The target is a cupin from Burkholderiaceae, possibly one domain of a larger protein. The binding site runs across its β-strands, where Q24, F28, Y93 and V95 lie near charged residues such as D12, E47 and K91, and extends to loops bearing Y45 and D97.

Target sequence: MHENEDGNETVDVNTYTSGDKAFQTGVFKSGPVREEIRSAPGYPYTELLVFLSGGAKFTSSDGNVVDAGPGDAVTLPKGWTGVFESSGYTKLYAVYDPEAPLHIGQ

The binder is a nanobody of 123 residues, and all three of its binding loops (CDR1, CDR2 and CDR3) meet the target.

Starting design: QVQLVESGGGLVQAGGSLRLSCAASGATYGVYVMTWFRQAPGKEREFVAAVRPIEGGKTYLPSVKGRFTISRDNAKNTVYLQMSSLKPEDTAVYYCGGSVNYYGAKSEDIDYWGQGTQVTVSS

Modelled complex:
Amino acid sequence: MHENEDGNETVDVNTYTSGDKAFQTGVFKSGPVREEIRSAPGYPYTELLVFLSGGAKFTSSDGNVVDAGPGDAVTLPKGWTGVFESSGYTKLYAVYDPEAPLHIGQ
Amino acid sequence: QVQLVESGGGLVQAGGSLRLSCAASGATYGVYVMTWFRQAPGKEREFVAAVRPIEGGKTYLPSVKGRFTISRDNAKNTVYLQMSSLKPEDTAVYYCGGSVNYYGAKSEDIDYWGQGTQVTVSS
């Protein structure tokens, strides 16, 4: 069983991985977090987050604020900049990065 | 092709500290999850820590939480494991692993492994 820096249990369950591994879905649980995401490179991939419990506040660098809770969905595009804040969450994620390696184990 | 090279292992007395380094080279883009595993003689390989590109993405084996810290320096393509308050049961070969999975850090998720660095903790 894995724990984060605060001792909270984390969940990491991959539910689907495409053949080229560029598209993946799963469930991830995190404890409290605050992350400022700055340009170069910004958010590392395009991610749909669907909160199963808890939630997060997304403050984009242009000042837009999204406050998402259970049942809400947010899409962060690759390169997004802003602040991600949460007191803890469990999310279903779908992540896509077509620039990642497409072949493993050949 | 990605190569991972561990360094920083050695002999240390109980209660001491070591910092392991894992230098990544090659086509490293898309290796999102970096991990440390360890294997003691006669035992199964054991997850120690993972770091992901998102802030809430650090995870630890419970027995090392509070004593070990994983970190990543993207400019140097290097992952570190700062080990403190070392105990004889931490004696193992430590392996760096890299995954093209966005979140997965289980041993079966690891696409690239280093050759390992020995850590020996004496009483």
């Amino acid at each position: 069983m894995h724990e984060n820096e605060d001792g909270n249990e984390t969940v990491d369950v991959n539910t689907y991985t495409s053949g080229d591994k560029a598209f993946q879905t799963g469930v991830f649980k995190s404890g409290p977090v605050r992350e400022e995401i700055r340009s170069a490179p910004g958010y590392p991939y395009t991610e749909l987050l669907v909160f199963l419990s808890g939630g997060a506040k997304f403050t984009s660098s242009d000042g837009n604020v999204v406050d998402a809770g259970p049942g809400d969905a947010v899409t962060l595009p690759k390169g997004w900049t802003g602040v991600f804040e949460s007191s803890g969450y469990t999310k279903l994620y779908a992540v896509y990065d077509p620039e990642a390696p497409l072949h493993i184990g050949q | 092709q990605v190569q991972l090279v561990e360094s920083g292992g050695g002999l240390v007395q109980a209660g001491g500290s070591l910092r392991l380094s894992c230098a990544a080279s090659g086509a490293t883009y898309g290796v999102y999850v970096m991990t440390w595993f360890r294997q003691a003689p006669g035992k199964e390989r054991e997850f120690v820590a993972a770091v992901r590109p998102i802030e809430g993405g650090k995870t630890y084996l419970p027995s090392v939480k509070g004593r070990f810290t994983i970190s990543r320096d993207n400019a140097k393509n290097t992952v570190y494991l700062q080990m403190s308050s070392l105990k004889p049961e931490d004696t193992a070969v430590y392996y760096c692993g890299g995954s093209v999975n966005y979140y997965g850090a289980k041993s079966e998720d690891i696409d690239y492994w280093g050759q390992g660095t020995q850590v020996t903790v004496s009483s």

Numbering is sequential along each chain and follows no antibody scheme. All structures and outcomes here are computed predictions, and real binding may differ. Each design makes replacements in the binder and is compared with the parent, the best design up to that point.

## Design 1: positions 59 and 103

The replacements are T to S at position 59 and Y to W at position 103. T59, in CDR2, touches target T10. Y103, in CDR3, lies against target F28, E47, K91 and Y93 and hydrogen-bonds to E47 and K91.

This design ranks far worse, and no reliable binding arrangement emerges. Tryptophan is bulkier and lacks tyrosine's hydroxyl, so it may fit poorly, but the serine could also contribute.

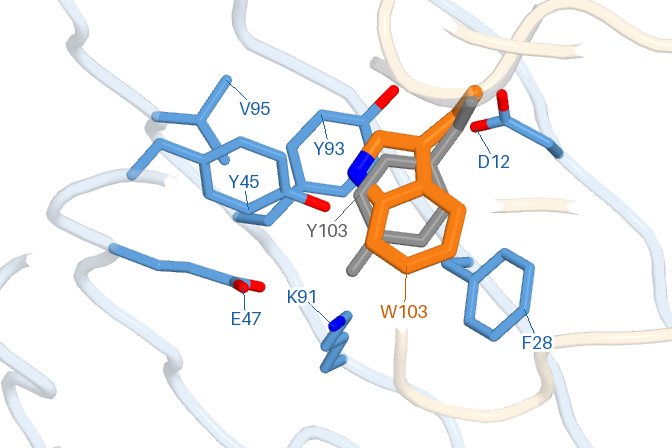
Y to W at position 103, with the old side chain gray, the new one orange, and target residues including F28, E47, K91 and Y93 blue. These views use one predicted model apiece and draw its polar contacts as dashes; a bond that most other predictions lack is treated as absent in the text.

## Design 2: positions 102 and 112

Next come Y to Q at position 102 and Y to M at position 112, both in CDR3. Y102 packs against target A22, Q24, Y45, V95 and D97. It hydrogen-bonds to the backbone of A22 and D97, while its own backbone bonds to Q24. Y112 only grazes target I104.

The pair is predicted to be strongly deleterious. Q102 keeps only target Y45, M112 has no lasting contact, and the binder shifts, pulling its Y32 off target Y45 and D97. Flexible, polar glutamine probably covers this partly nonpolar patch poorly.

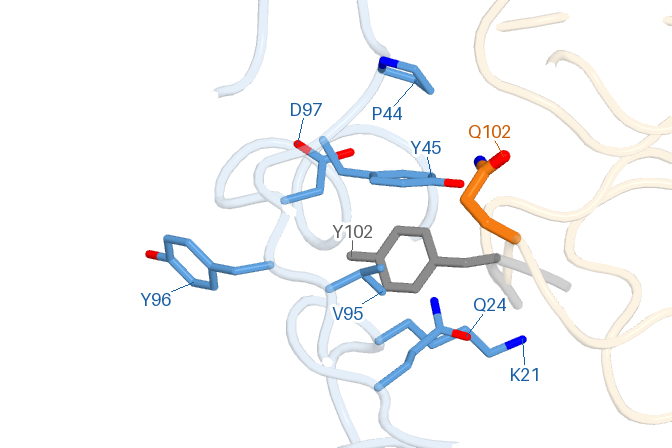
Y to Q at position 102, near target Q24, Y45, V95 and D97.

## Design 3: positions 101 and 102

This design has N to Y at position 101 and Y to V at position 102. N101 brushes target Q24, and Y102 spans the patch around target Y45 and V95.

It ranks better and becomes the parent. The binder shifts, and Y101 reaches target N14 and T17. V102 gives up the hydroxyl's bonds but keeps the backbone bond to target Q24 and packs against Q24, Y45, Y93 and V95. Compact nonpolar packing beside a new aromatic contact may explain the gain.

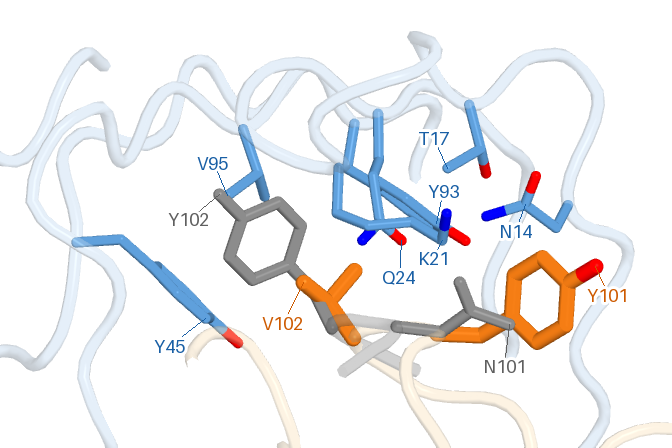
N to Y at position 101 and Y to V at position 102, with target N14, T17, Q24, Y45 and V95.

## Design 4: positions 28, 32 and 104

CDR1 takes T to N at position 28 and Y to L at position 32, and CDR3 takes G to L at position 104. T28 skims target H103. Y32 rests on target Y45 and hydrogen-bonds to D97, and G104's backbone bonds to target D12.

The result ranks far worse. In a shifted complex, N28 hydrogen-bonds to target H103, but neither leucine holds a contact. The losses at 32 and 104 probably outweigh that gain.

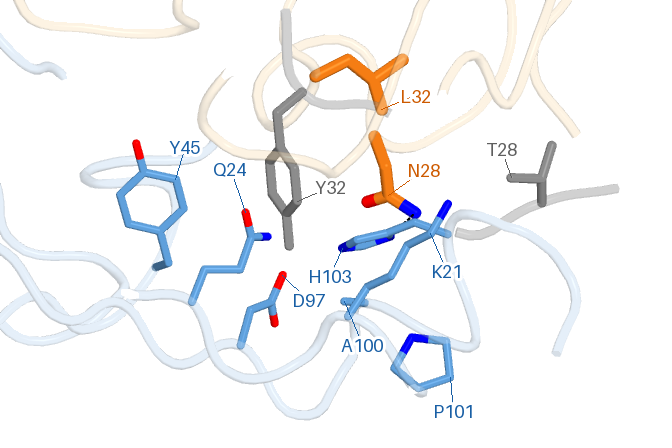
T to N at position 28 and Y to L at position 32, near target Y45, D97 and H103.

## Design 5: positions 101, 103 and 105

All in CDR3, the replacements are Y to H at position 101, Y to I at position 103 and A to I at position 105. Y101 touches target N14 and T17, Y103 bonds to target E47 and K91, and A105 has no regular partner.

A strongly deleterious effect is predicted. The binder moves, H101 bonds to target T17, and I105 meets target H2. I103 packs against target D12, F28 and Y93 but cannot bond to the charged pair, a likely cost.

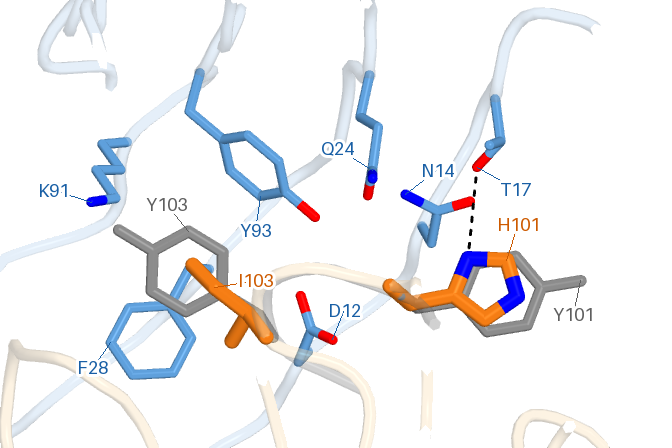
Y to H at position 101 and Y to I at position 103, with target T17, F28, K91 and Y93.

## Design 6: positions 56 and 105

Here the replacements are G to K at position 56, in CDR2, and A to K at position 105. G56 lightly touches target V33 and E35, while A105 is free.

The design ranks far worse. K56 bonds to the backbone of target R34, and K105 finds no partner. The binder shifts and its Y32 loses target Y45 and D97, suggesting that the long side chains are accommodated at the expense of existing contacts.

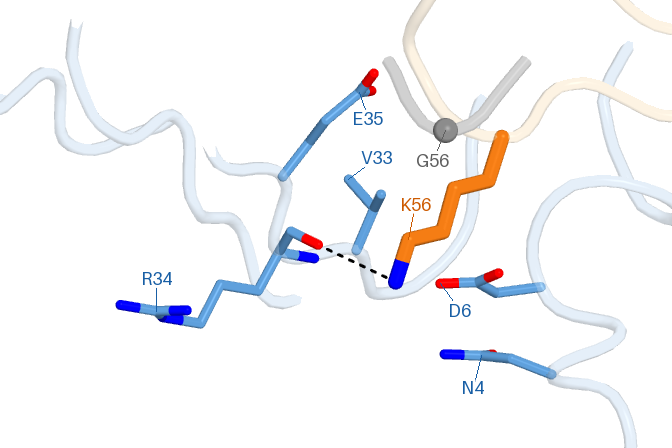
G to K at position 56, beside target V33, R34 and E35.

## Design 7: positions 55 and 102

This pair is E to M at position 55 and V to M at position 102. E55, in CDR2, sits near the like charge of target E47, but touches F84, bonds to Y89 and forms a salt bridge with K91. V102 covers target Q24, Y45, Y93 and V95.

It is predicted to be deleterious. The complex rearranges, M55 settles against target E35, and M102 exchanges target Y93 for D97. Losing the glutamate's polar bonds may matter, though either methionine could be responsible.

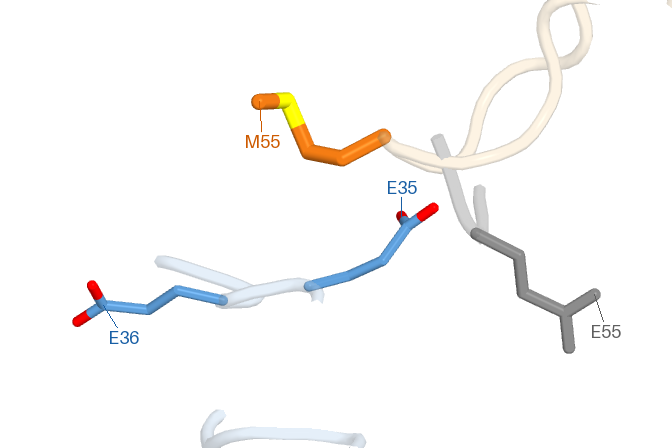
E to M at position 55 near target E35 and E36, with the old binder laid onto the new pose.

## Design 8: positions 30 and 104

Two glycines change: G to L at position 30, in CDR1, and G to S at position 104. G30 grazes target A100, and G104 makes a backbone bond to target D12.

This ranks worse than the parent. L30 packs against target A100 and H103, but S104 loses the bond to D12. Glycine permits backbone angles that other residues resist, so serine may disturb this turn.

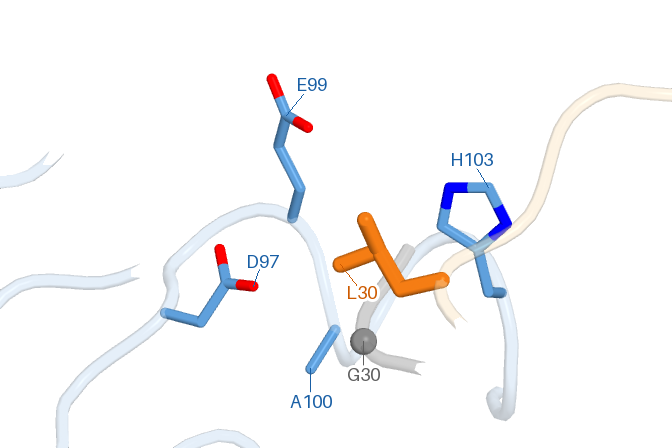
G to L at position 30 near target A100 and H103, with the old binder superimposed on the new pose.

## Design 9: positions 54 and 105

The replacements are I to L at position 54 and A to S at position 105. I54, in CDR2, lies against target Y43, P44 and Y45. A105 makes no steady contact.

Together they are predicted to be deleterious. L54 trades target Y45 for E35 and I37, and S105 stays free. Binder G104 loses its bond to target D12, but the contacts do not show which replacement is responsible.

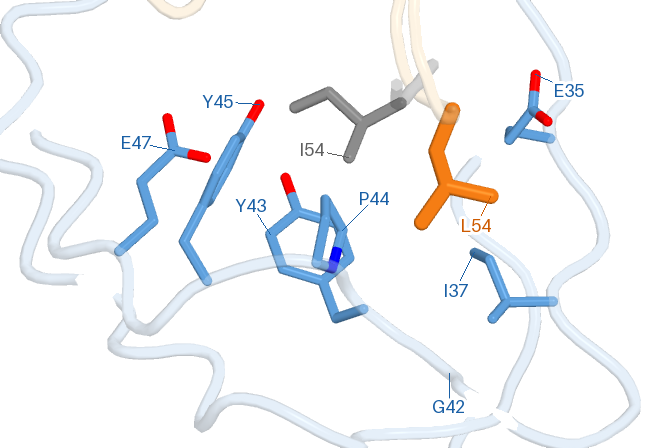
I to L at position 54, among target E35, I37, Y43, P44 and Y45.

## Design 10: positions 32 and 103

This design carries Y to H at position 32 and Y to F at position 103. Y32 touches target Y45 and bonds to D97. Y103 packs against target D12, F28, K91 and Y93 and bonds to E47 and K91.

It ranks far worse. H32 keeps target Y45 but loses D97, and F103 keeps the packing without the hydrogen bonds. With little else changing, the tyrosine hydroxyls appear important, although their separate contributions are unknown.

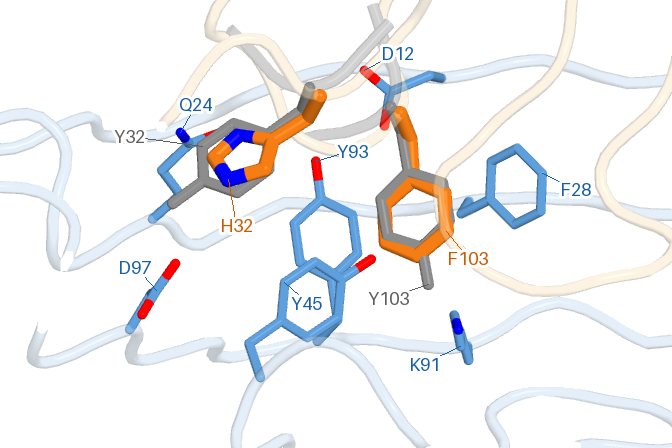
Y to H at position 32 and Y to F at position 103, with target F28, Y45, K91, Y93 and D97.

## Design 11: positions 101 and 102

Next are Y to P at position 101 and V to Y at position 102. Y101 contacts target N14 and T17, and V102 sits by target Y45 and V95.

The prediction is strongly deleterious. The binder shifts and P101 meets target Y45. Y102 bonds to target E47 and K91, occupying the site that Y103 holds in the parent, and binder V100 loses its backbone bond to target Q24. Proline's rigid backbone may push the loop out of register.

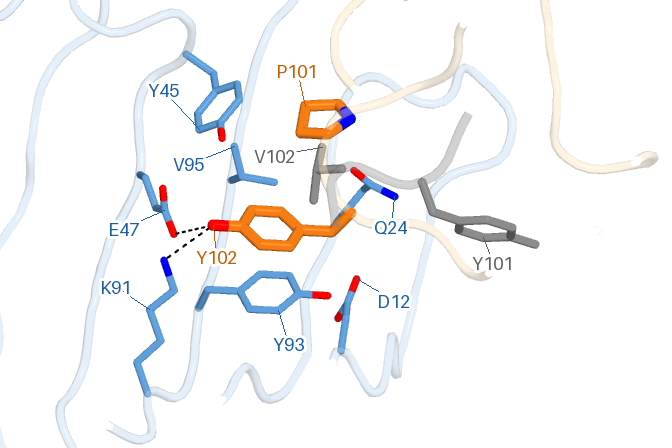
Y to P at position 101 and V to Y at position 102, near target Y45, E47, K91 and Y93.

## Design 12: positions 30 and 106

The replacements are G to I at position 30 and K to R at position 106. G30 brushes target A100, and K106, in CDR3, brushes target N4 and D12.

The effect is predicted to be about neutral, so the parent stays. I30 packs against target A100 and L102 and forms a backbone bond with A100, while R106 remains peripheral. Binder E55 loses its bond to target Y89, so gains and losses may cancel.

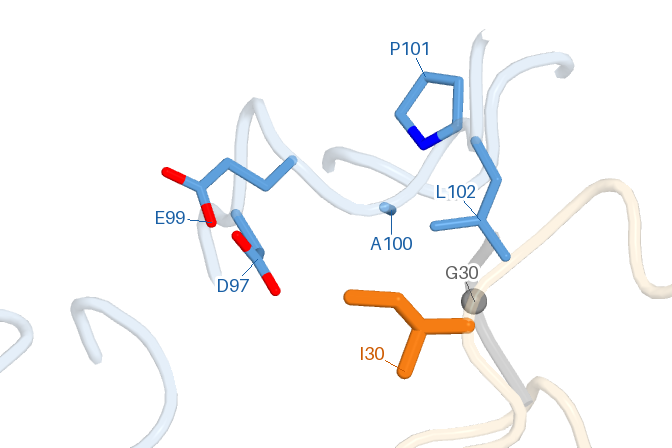
G to I at position 30, beside target A100, P101 and L102.

## Design 13: positions 56, 101 and 102

This design combines G to S at position 56, Y to Q at position 101 and V to Y at position 102. G56 skims target V33 and E35, Y101 touches target N14 and T17, and V102 covers the patch around target V95.

It ranks better, and all three replacements carry forward. S56 makes a backbone bond to target E35, and Q101 keeps target N14. Y102 regains its original site, bonding to the backbone of target A22 and D97, and binder R52 forms a salt bridge with target D12. The contrast with design 11 suggests that tyrosine at 102 needs neighbors that let it sit properly.

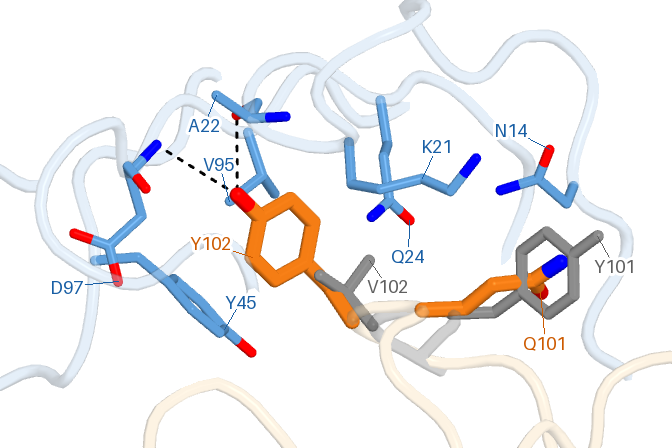
Y to Q at position 101 and V to Y at position 102, with target N14, A22, Q24, Y45 and D97.

## Design 14: positions 52, 102 and 112

The replacements are R to P at position 52, Y to F at position 102 and Y to D at position 112. R52, in CDR2, pairs with target D12 and touches F28. Y102 bonds to target A22 and D97, and Y112 is free.

This ranks far worse, with no dependable complex to inspect. Proline removes the charge and may distort CDR2, while phenylalanine removes a hydroxyl, but the cause cannot be isolated.

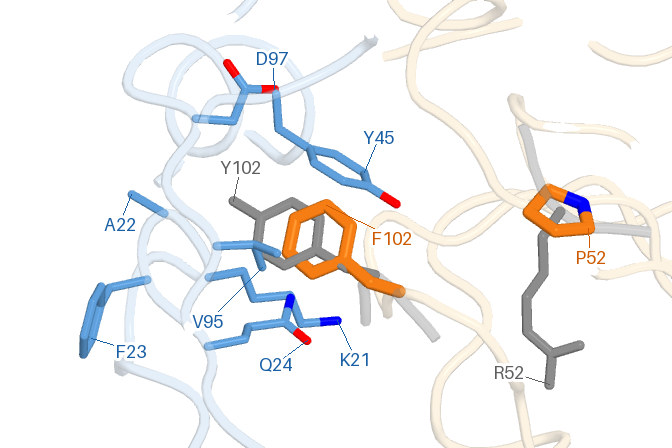
R to P at position 52 and Y to F at position 102, with target A22, Q24, Y45 and D97.

## Design 15: positions 32 and 102

Here Y to P at position 32 accompanies Y to F at position 102. Both tyrosines pack against target Y45 and bond to D97, and Y32 also touches target A100.

The combination is predicted to be deleterious. P32 has no lasting contact. F102 still packs against target Q24, Y45 and V95 but loses A22 and D97, and binder R52 and K106 lose salt bridges to target D12. Leaving D97 without either tyrosine is a plausible cost.

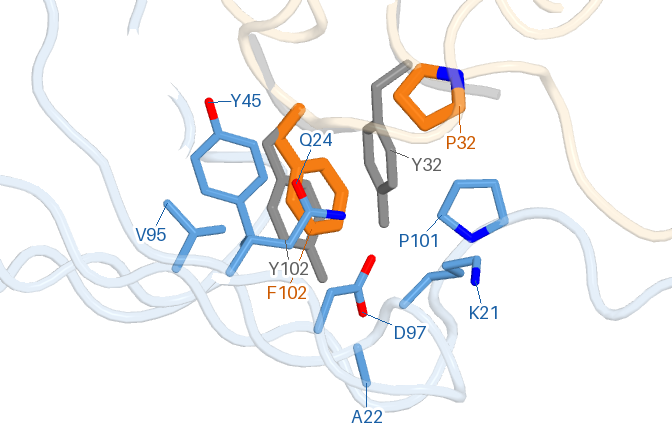
Y to P at position 32 and Y to F at position 102, near target Y45, V95 and D97.

## Design 16: positions 32, 102 and 103

The replacements are Y to E at position 32, Y to W at position 102 and Y to D at position 103. Y32 and Y102 share target Y45 and D97, while Y103 bonds to target E47 and K91.

The design ranks far worse and yields no trustworthy arrangement. The new acids would face acidic target D97 and E47, and tryptophan may crowd its site.

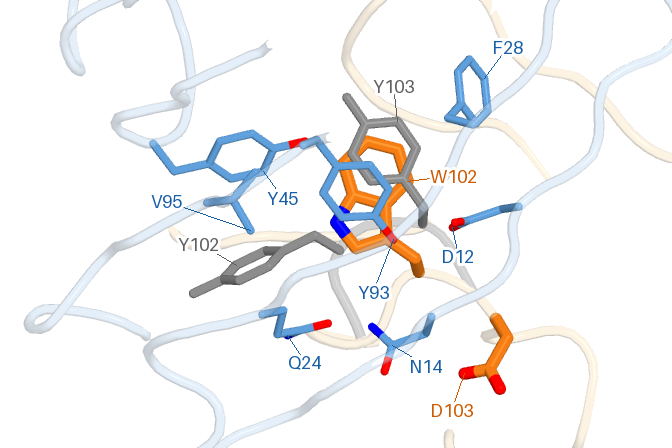
Y to W at position 102 and Y to D at position 103, with target Q24, F28, Y45 and Y93.

## Design 17: positions 54 and 107

This design has I to L at position 54 and S to T at position 107. I54 rests on target Y43, P44 and Y45, while S107, in CDR3, has no steady partner.

It ranks better and becomes the parent. L54 again trades target Y45 for E35 and I37, T107 stays free, and binder S56 adds a hydrogen bond to target E35. CDR2 may now fit more closely. The same leucine appears in design 9 with the opposite outcome, so context evidently matters.

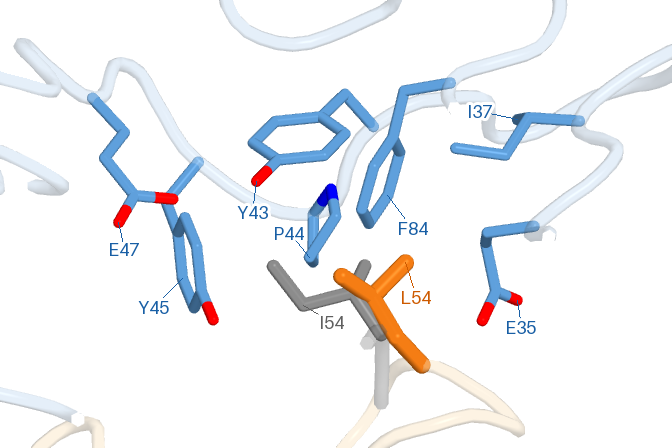
I to L at position 54, with target E35, I37, Y43 and P44.

## What the target wants

Design 17 is the best overall and ranks far better than the start. It differs by I to L at position 54, G to S at position 56, N to Q at position 101 and S to T at position 107.

Final design: QVQLVESGGGLVQAGGSLRLSCAASGATYGVYVMTWFRQAPGKEREFVAAVRPLESGKTYLPSVKGRFTISRDNAKNTVYLQMSSLKPEDTAVYYCGGSVQYYGAKTEDIDYWGQGTQVTVSS

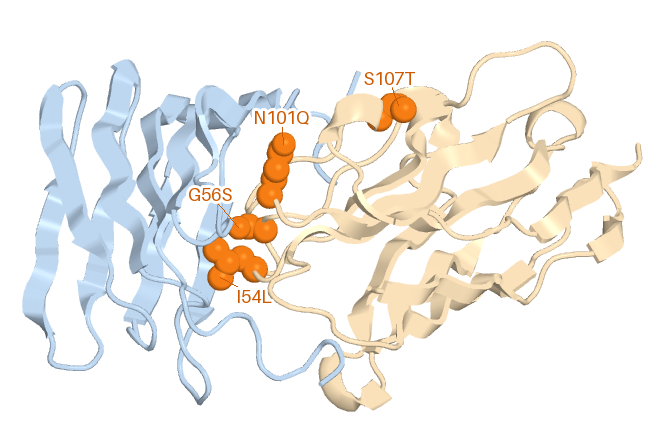
The whole final complex, with the target pale blue, the binder pale orange and side chains that differ from the start as orange spheres.

The predictions favor an interface built on binder Y32, Y102 and Y103, whose rings pack while their hydroxyls bond. Y103 lies against target F28 and Y93 and reaches E47 and K91, and Y32 joins target Y45 and D97. Every design that replaces either ranks worse, though always alongside other replacements. Position 102 is more adaptable: tyrosine or valine can cover target Y45 and V95, keeping the backbone bond to Q24.

Around this core, the predictions favor positive R52 and K106 facing target D12, a branched nonpolar residue at 54 by target Y43 and P44, a small residue at 56 beside target E35, and glycine at 104. They disfavor designs with prolines at 32, 52 or 101, acids in place of the core tyrosines, or lysines at 56 and 105 together. New contacts at the edge seldom appear to make up for a disturbed core.